# Editing a minibinder against a MazG domain

The target was the NTP pyrophosphohydrolase MazG putative catalytic core domain-containing protein.

Target sequence: MEFKDLLKFIEVEDKRLTDFYNTYKEPEKKILGRTVKLSEELGELSNEILSHLSLQRKGKLENQKKDKLSEEFADMIITTLLVAKSMNIDIEKALEKKIKTIDGRY

Starting binder: SDDLVDQLRVQAALMKIRGAALWLLLMLSAGGPSNEAQVRPLRAELRSAERRLERAREGIEEIESPEARRQFEREAREIARQLRRARRELDRQ

In silico complex, binder last:
């Protein structure tokens, strides 16, 4: 999957969610709703990371649990991109600029 | 277990639940759901948040630090109020 394919998915998902939730038809409420969802997803990811480490230490980590952790990481990325989409951020350009900055430190 | 790790778990749980509560209140504000298909996922989210809050409160009781326990209890009470408001708004739908 190329990054541009992911951004195309974000465009489709943005439209589907906006069509489904009446609240999201108001642009400011959409931004706020996605912002609080981002906070929620961070809490969920944190819980999964802590659960993963606990089960790993006990030798009880199963593949289904690893799949759940992977899903939480994906949810975090998608939610973040939806927030950026709501705010009309050119995320590809923002990432390119930031990566160049980070690389320039070395 | 380490009390700091237990505090981190409670913090993560409360972050998730607070996000869900605030999201529900926003989604139930003016211009919210207009049919059962739109209401159903909100009701499911509310029930999940309520169950998670009950479990988080149990975890707070196990925190050794009195200061941390007090802080988490205050936050849990605030979240509980938000979820009760969301439930009232859902019942109006």
């Amino acid at each position: 999957m190329e990054f541009k394919d992911l951004l195309k998915f974000i465009e489709v998902e943005d439209k589907r969610l906006t069509d489904f939730y009446n609240t999201y038809k108001e642009p400011e409420k959409k931004i706020l709703g996605r912002t609080v969802k981002l906070s929620e997803e961070l809490g969920e990811l944190s819980n999964e990371i802590l659960s993963h480490l606990s089960l790993q230490r006990k030798g009880k980590l199963e593949n289904q649990k690893k799949d759940k952790l992977s899903e939480e990481f994906a949810d975090m990325i998608i939610t973040t991109l939806l927030v950026a989409k709501s705010m009309n951020i050119d995320i590809e350009k923002a990432l390119e600029k930031k990566i160049k900055t980070i690389d320039g430190r070395y | 277990s380490d009390d700091l790790v237990d505090q981190l778990r409670v913090q993560a749980a409360l972050m998730k639940i607070r996000g869900a509560a605030l999201w529900l209140l926003l989604m139930l504000s003016a211009g919210g759901p207009s049919n059962e298909a739109q209401v159903r996922p909100l009701r499911a989210e509310l029930r999940s948040a309520e169950r998670r809050l009950e479990r988080a409160r149990e975890g707070i009781e196990e925190i050794e630090s009195p200061e941390a326990r007090r802080q988490f209890e205050r936050e849990a009470r605030e979240i509980a109020r938000q979820l009760r408001r969301a439930r009232r708004e859902l019942d109006r739908q």

All structures and binding effects here were inferred by computation, and none was measured.

## The first helix and the loop after it

Note on A20V+M27W+A30N: predicted affinity fell far below that of the starting design, which remained the template. In the template, binder Met27 lay against target Tyr21, Thr23 and Tyr24, with a backbone hydrogen bond to Thr23. The backbone of binder Ala30 bonded to target Lys29, and binder Ala20 grazed target Glu40. The mutant could not be placed reliably on the target. A rigid indole may not have fitted where the flexible methionine did, but the edits were not separated.

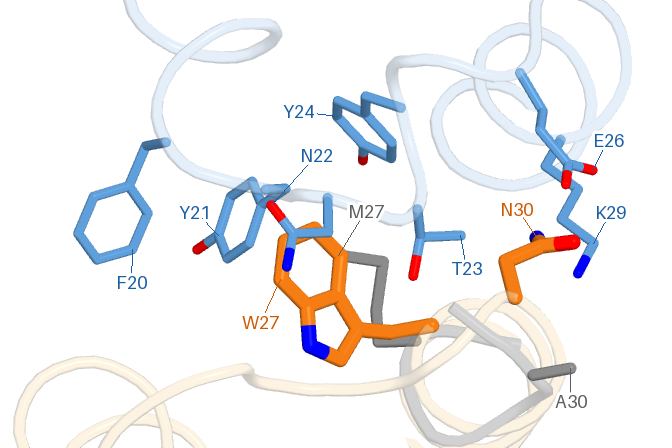
M27W and A30N laid onto the template's pose near target Tyr21, Thr23, Tyr24 and Lys29, with old side chains gray, new ones orange and target residues blue. In every panel, a dashed line is a polar contact in that particular model; the description keeps to bonds found in a majority of the models.

Against the template, G19R lost heavily on predicted binding. Binder Gly19, in the first helix, had only brushed target Val36 and Glu40, and no dependable complex emerged with arginine there. The helices probably passed too closely at this point to admit a long side chain, even one with a charge complementary to target Glu40.

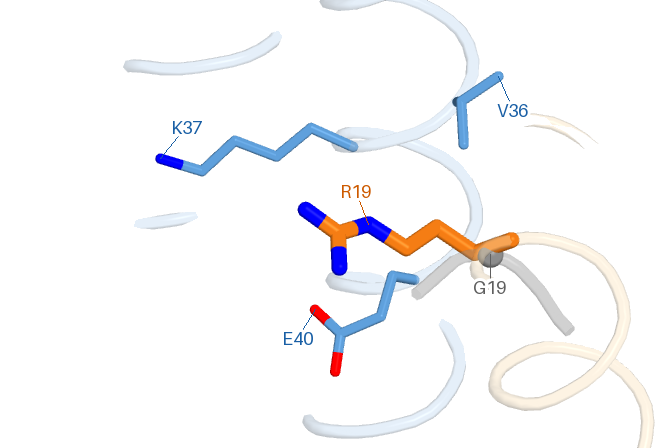
G19R beside target Val36, Lys37 and Glu40.

A12G+A20E+G32S+A37G was computed to be unfavorable for binding. Binder Ala12 had rested on target Ser46 and Asn47, and the backbone of binder Gly32 had bonded to target Asn22. Binder Ala20 and Ala37 had lightly touched target Glu40 and Phe20, respectively. The mutant's placement was uncertain. Glycines can loosen helices, and the new glutamate may have repelled target Glu40.

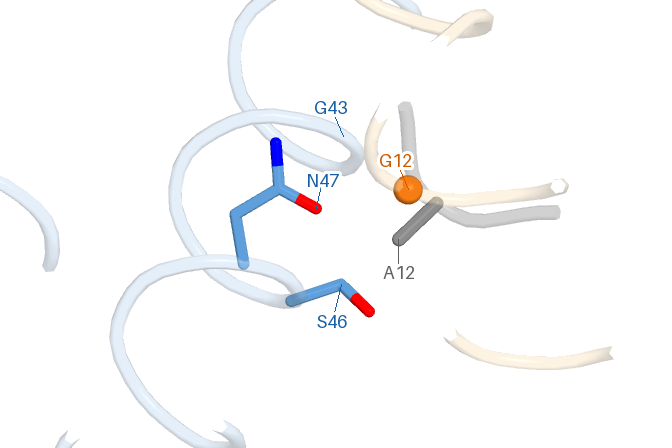
A12G beside target Gly43, Ser46 and Asn47.

Note on G32S alone: it weakened predicted affinity. This loop edit was enough to leave the binding mode unresolved, so the fate of the backbone bond to target Asn22 was unknown. Glycine allows backbone angles that other residues resist, and the binder's loop may have needed that freedom.

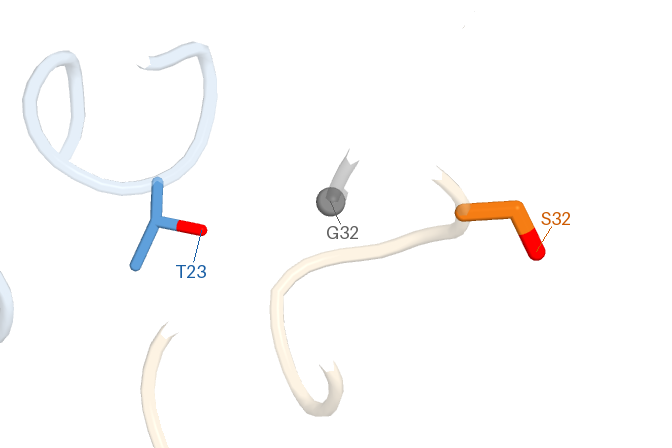
G32S laid onto the template's pose near target Thr23.

Compared with the template, M27D was expected to bind far less well. The edit replaced the binder methionine lying against target Tyr21, Thr23 and Tyr24 with a short, charged side chain, and no convincing pose was found. Aspartate is costly to remove from water and probably could not cover those aromatic rings as methionine had.

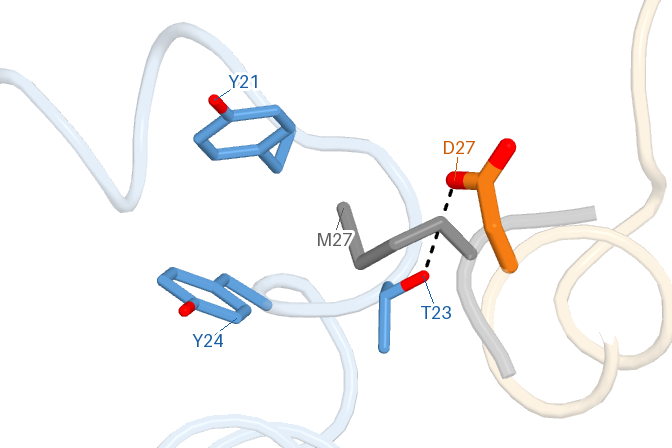
M27D among target Tyr21, Thr23 and Tyr24.

## Along the target helix from Lys29 to Leu50

K16S+Q38A+E67R was favorable for modelled binding and became the template. Binder Lys16 had formed salt bridges with target Glu40 and Glu44, whereas Ser16 stayed against target Gly43 and Glu44 and hydrogen-bonded to the latter. In the binder's second helix, Gln38 had only skimmed target Phe20 and Asn22, while Ala38 settled against target Phe20 and Tyr21. Binder position 67, in the third helix, made no lasting contact in either form.

The loop contacts shifted too. Binder Pro33 met target Asn22, Thr23 and Glu26, while hydrogen bonds from binder Met27 to target Thr23 and from binder Ser29 and Ala30 to target Lys29 disappeared. Smaller side chains may have allowed a fit that outweighed the lost bonds, though no single edit could be credited.

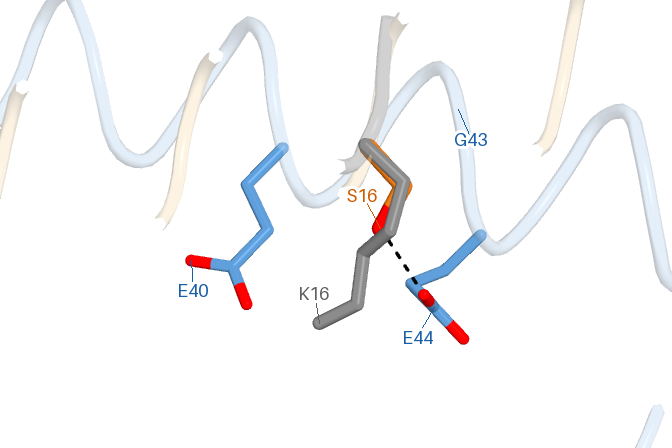
K16S facing target Glu40, Gly43 and Glu44.

Note on A12E+G32D+L42Q+E45L: predicted affinity dropped sharply, and the mutant had no trustworthy pose. Binder Glu45 had sat near the like-charged target Glu40, but it had also formed a salt bridge with target Lys37, which leucine could not make. Binder Ala12, against target Ser46 and Asn47, acquired bulk and charge, and the loop again lost Gly32. Binder Leu42 had only grazed target Tyr21. Any of these changes could have contributed.

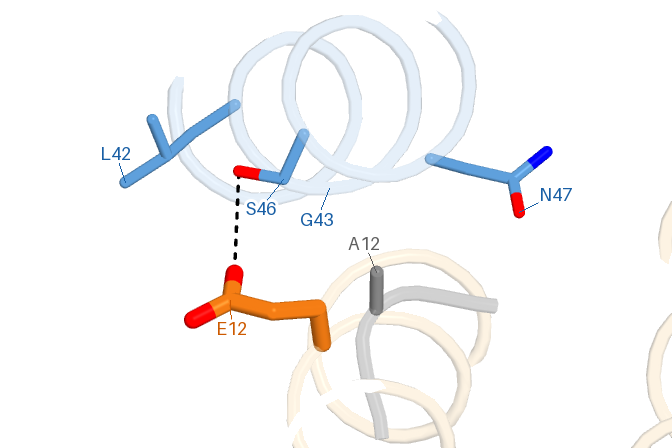
A12E near target Leu42, Gly43, Ser46 and Asn47.

Against the template, R9Y+M15Q+L26Q lost by a wide margin in predicted binding. Binder Gln15 kept methionine's contacts with target Leu42 and Gly43 and added hydrogen bonds to target Ser39. Binder Gln26 exchanged leucine's contact with target Leu32 for bonds to the backbone of target Lys29 and Gly33. Binder Tyr9 still touched target Leu50 but no longer Ser51, and binder Trp23 lost target Val36. The new hydrogen bonds apparently did not compensate, perhaps because glutamine bonds just as well to water and covers the target's leucines poorly.

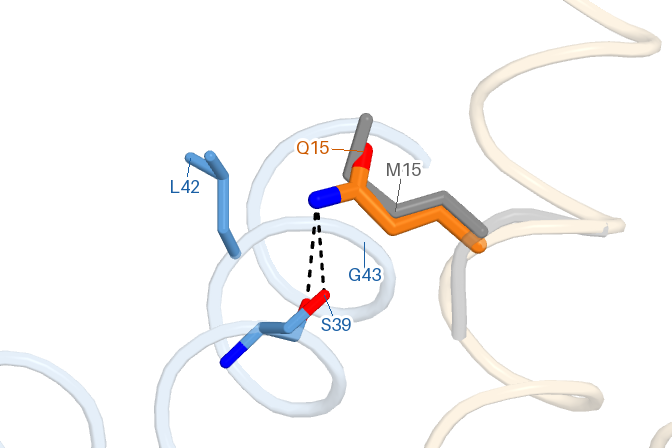
M15Q beside target Ser39, Leu42 and Gly43.

M15K+A20S+A37N+R52Y was computed to be strongly unfavorable. No reliable complex was obtained, leaving only the old contacts as a guide. Binder position 15 took on a charge next to target Leu42, and tyrosine could not replace the salt bridges from binder Arg52 to target Glu40 and Glu44. Both were plausible costs, while binder Ala20 and Ala37 had been marginal contacts.

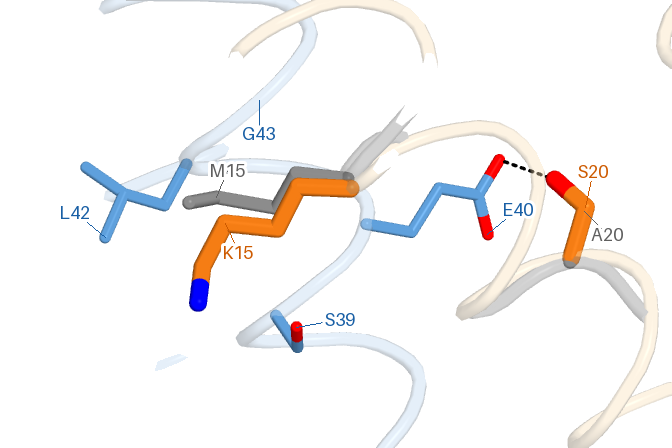
M15K and A20S near target Ser39, Glu40, Leu42 and Gly43.

Note on A12V+A20D+N35Y+E45G: it greatly weakened expected affinity and left the pose in doubt. In the template's loop, Asn35 had hydrogen-bonded to target Asn22 and Thr23, an arrangement tyrosine was unlikely to copy. The mutant also gave up the binder Glu45 bridge to target Lys37, put an acid near target Glu40, and introduced a branched side chain where binder Ala12 had met target Ser46 and Asn47. Their shares in the loss could not be told apart.

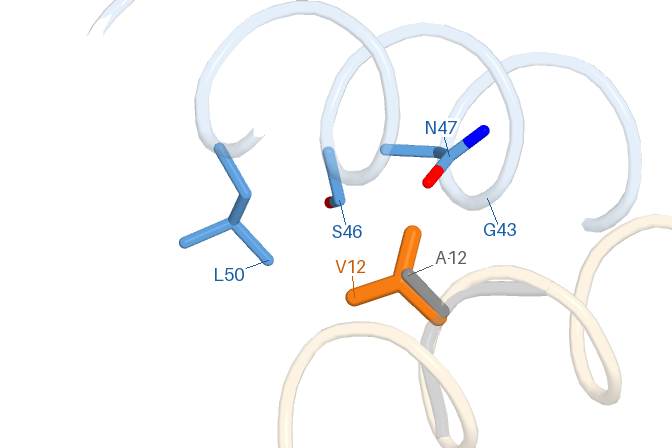
A12V laid onto the template's pose near target Gly43, Ser46, Asn47 and Leu50.

Relative to the template, S16Y+W23H+L26F was predicted to bind much more weakly. Binder Trp23 had spanned target Tyr21, Gly33, Val36 and Lys37 and hydrogen-bonded to target Tyr24, but histidine retained only Val36 and Lys37. Binder Tyr16 reached target Glu40 but lacked serine's bond to target Glu44. Binder Phe26 spread beyond target Leu32 to Thr23, Lys29 and Gly33, while binder Pro33 lost its contacts. Wider coverage at binder positions 16 and 26 did not rescue the mutant, and the smaller ring at 23 was a likely cost.

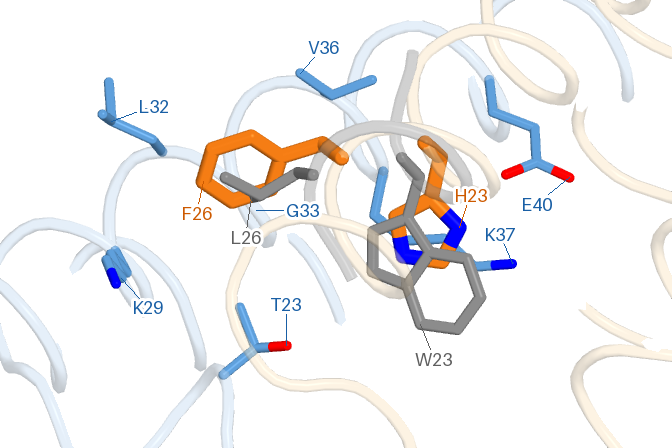
W23H and L26F near target Lys29, Leu32, Gly33, Val36 and Lys37.

## Around target Asn22 and Asn47

S16Q+A30P+S34D+P41V was favorable for predicted binding and was carried forward as the template. Binder Gln16 remained against target Gly43 and Glu44, with its hydrogen bond now going to target Asn47. Binder Pro30 made a backbone bond to target Lys29, where alanine had held no consistent contact. Binder Asp34 leaned on target Asn22 in place of serine's backbone bond, and binder Val41 met target Phe20 as proline had.

Hydrogen bonds from binder Met27 to target Thr23 and from binder Ser29 to target Lys29 returned, and the backbone of binder Gly31 bonded to target Asn22. Binder Arg9, Ala12 and Pro33 eased away from target Leu50, Asn47 and Asn22, respectively. Adding a proline to the loop and removing one from the second helix may have set the loop in a better shape, though the edits were only tested together.

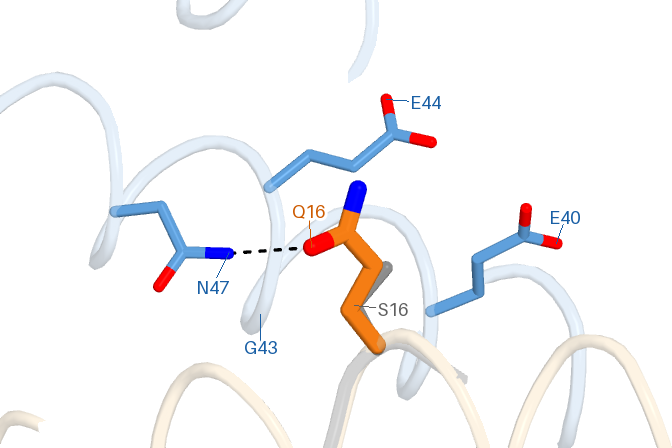
S16Q facing target Glu40, Gly43, Glu44 and Asn47.

Note on A12H+Q16H+G31S: modelled affinity fell steeply. Binder His12 gained a hydrogen bond to target Ser46, and binder His16 kept the bond to target Asn47 while also touching Glu40. In the loop, however, Ser31 lost glycine's backbone bond to target Asn22. The bonds from the binder's Ser29 side chain and Pro30 backbone to target Lys29 gave way to one from the Ser29 backbone. A disturbed loop or crowding by the histidines could have explained the result.

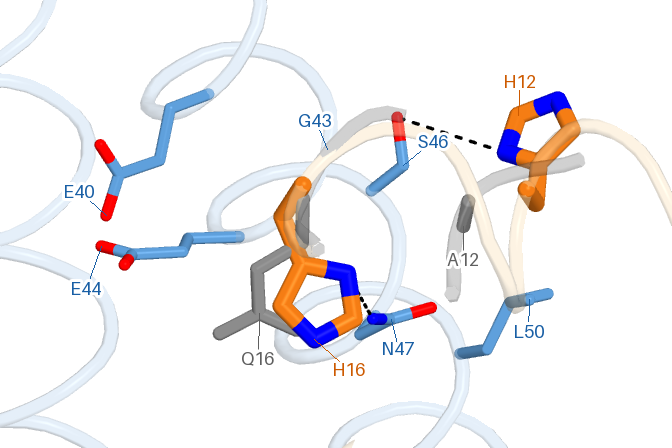
Q16H and A12H near target Glu40, Glu44, Ser46 and Asn47.

Against the template, W23H alone lost heavily on computed binding. Binder His23 still lay against target Gly33, Val36 and Lys37, but the contact with target Tyr21 and the hydrogen bond to target Tyr24 were gone. Binder Ala38 and Leu42 picked up contact with target Tyr21 without making good the loss. This mutant isolated the tryptophan's importance, probably because indole was long enough to cover the target helix and reach the tyrosines at once.

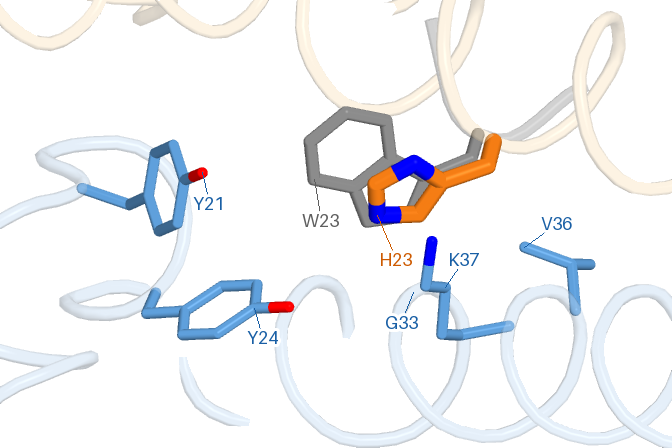
W23H among target Tyr21, Tyr24, Gly33, Val36 and Lys37.

M15E+D34G+R52A was strongly unfavorable for predicted binding. Binder Met15 had nestled against target Ser39, Leu42 and Gly43, whereas glutamate hardly engaged the surface. Binder Ala52 lost arginine's salt bridges to target Glu40 and Glu44, and binder Gly34 only brushed target Asn22. The backbone bonds of binder Pro30 and Gly31 also went, although binder Pro33 gained one to target Asn22. Adding an acid and removing a base opposite an acidic stretch probably compounded the loss of nonpolar contact.

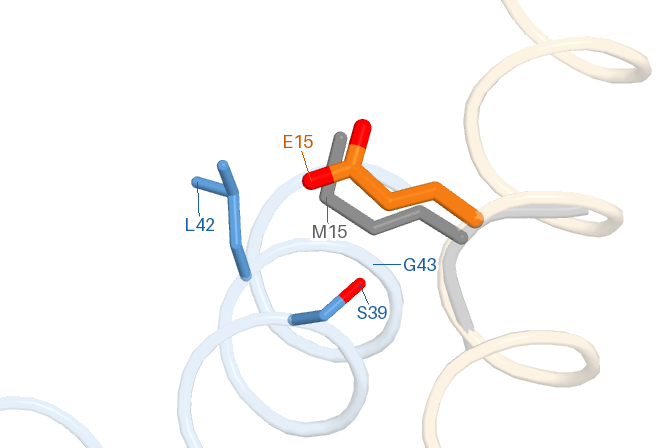
M15E beside target Ser39, Leu42 and Gly43.

Note on R9L+M27W+S29Q: expected affinity was much lower, and no credible pose emerged. Binder Arg9 had scarcely reached target Leu50, but binder Ser29 had bonded to target Lys29, and binder Met27 had fitted against target Tyr21, Thr23 and Tyr24. Both mutants carrying M27W fared badly, which was consistent with crowding at the tyrosines, although each included other edits.

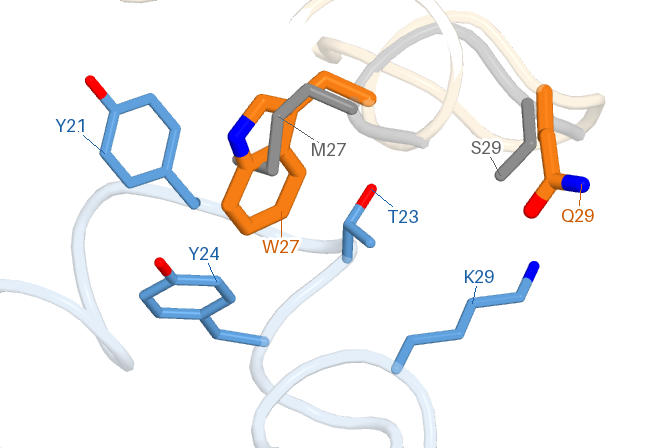
M27W and S29Q near target Tyr21, Thr23, Tyr24 and Lys29.

## In and beside the helical contact face

Against the template, Q11N won on predicted binding and became the new template. Neither glutamine nor the shorter asparagine at this position in the binder's first helix kept in touch with the target, so the contacts did not explain the gain.

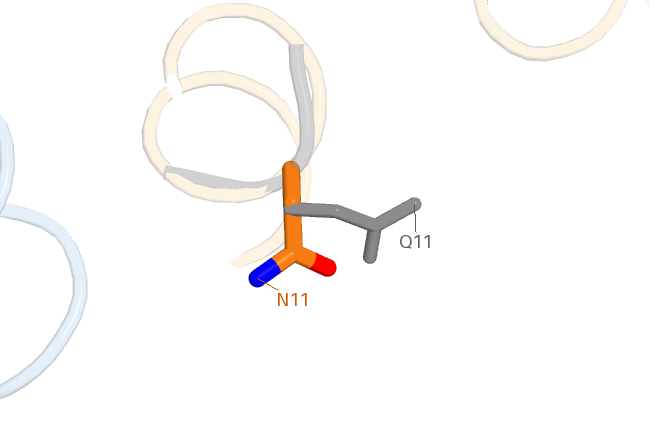
Q11N, with no target residue near enough to be drawn.

S48R had essentially no effect on computed binding and was not kept. Binder position 48, in the second helix, made no persistent target contact as serine or arginine. The added charge apparently found no partner.

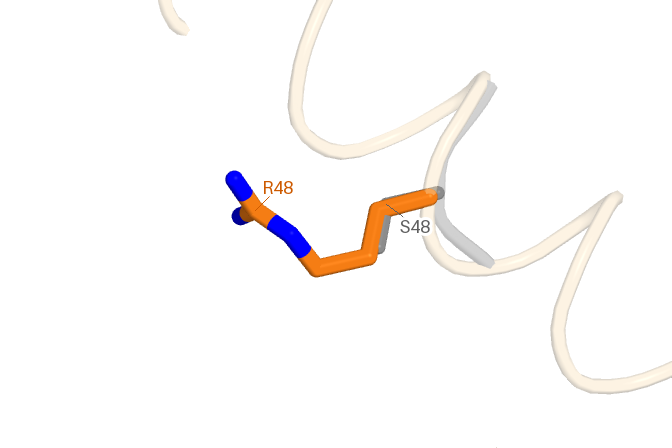
S48R, with no target residue within drawing range.

Note on M15L: it left predicted affinity about as it was, and the template kept methionine. Binder Leu15 rested against target Leu42 and Gly43 just as Met15 had. Set beside the mutants carrying glutamine, lysine or glutamate here, this suggested that nonpolar character mattered more than exact shape.

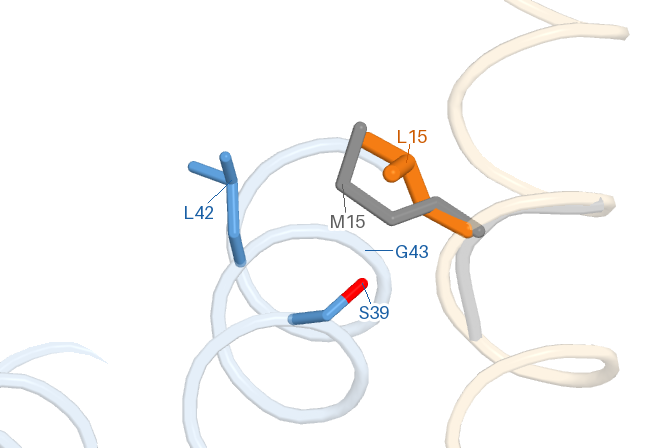
M15L beside target Ser39, Leu42 and Gly43.

## The whole interface

The best design was the template carrying Q11N+K16Q+A30P+S34D+Q38A+P41V+E67R, and it was predicted to bind far better than the starting design.

Final binder: SDDLVDQLRVNAALMQIRGAALWLLLMLSPGGPDNEAAVRVLRAELRSAERRLERAREGIEEIESPRARRQFEREAREIARQLRRARRELDRQ

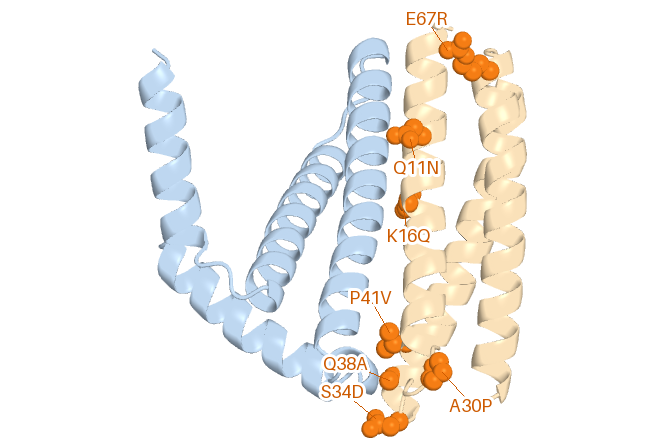
The final complex, with the target pale blue, the binder pale orange and side chains that differ from the start shown as orange spheres.

The predictions favored a largely nonpolar face on the binder's first helix. Single edits gave the clearest support to binder Trp23, reaching from target Gly33 and Lys37 to Tyr21 and Tyr24, to binder Met27 against those tyrosines, and to binder Gly19 over a bulky arginine. Binder position 15 accepted methionine or leucine against target Leu42. Combined edits pointed, less firmly, to binder Leu26 against target Leu32, a small alanine at binder position 12, and a neutral, non-aromatic hydrogen-bonding residue at 16, where glutamine finally bonded to target Glu44 and Asn47.

Beyond that helix, the favored binder had a loop that bonded to target Lys29 through Ser29 and Pro30, and to target Asn22 through the backbones of Gly31 and Gly32. Its second helix set the small nonpolar Ala37, Ala38 and Val41 around target Phe20 and offered Arg52 to target Glu40 and Glu44. The predictions argued against shrinking binder Trp23, adding bulk at binder positions 12 or 19, putting polar or charged groups at 15, 26 or 27, and replacing the loop glycines. New hydrogen bonds did not rescue mutants that gave up nonpolar contact or disturbed the loop.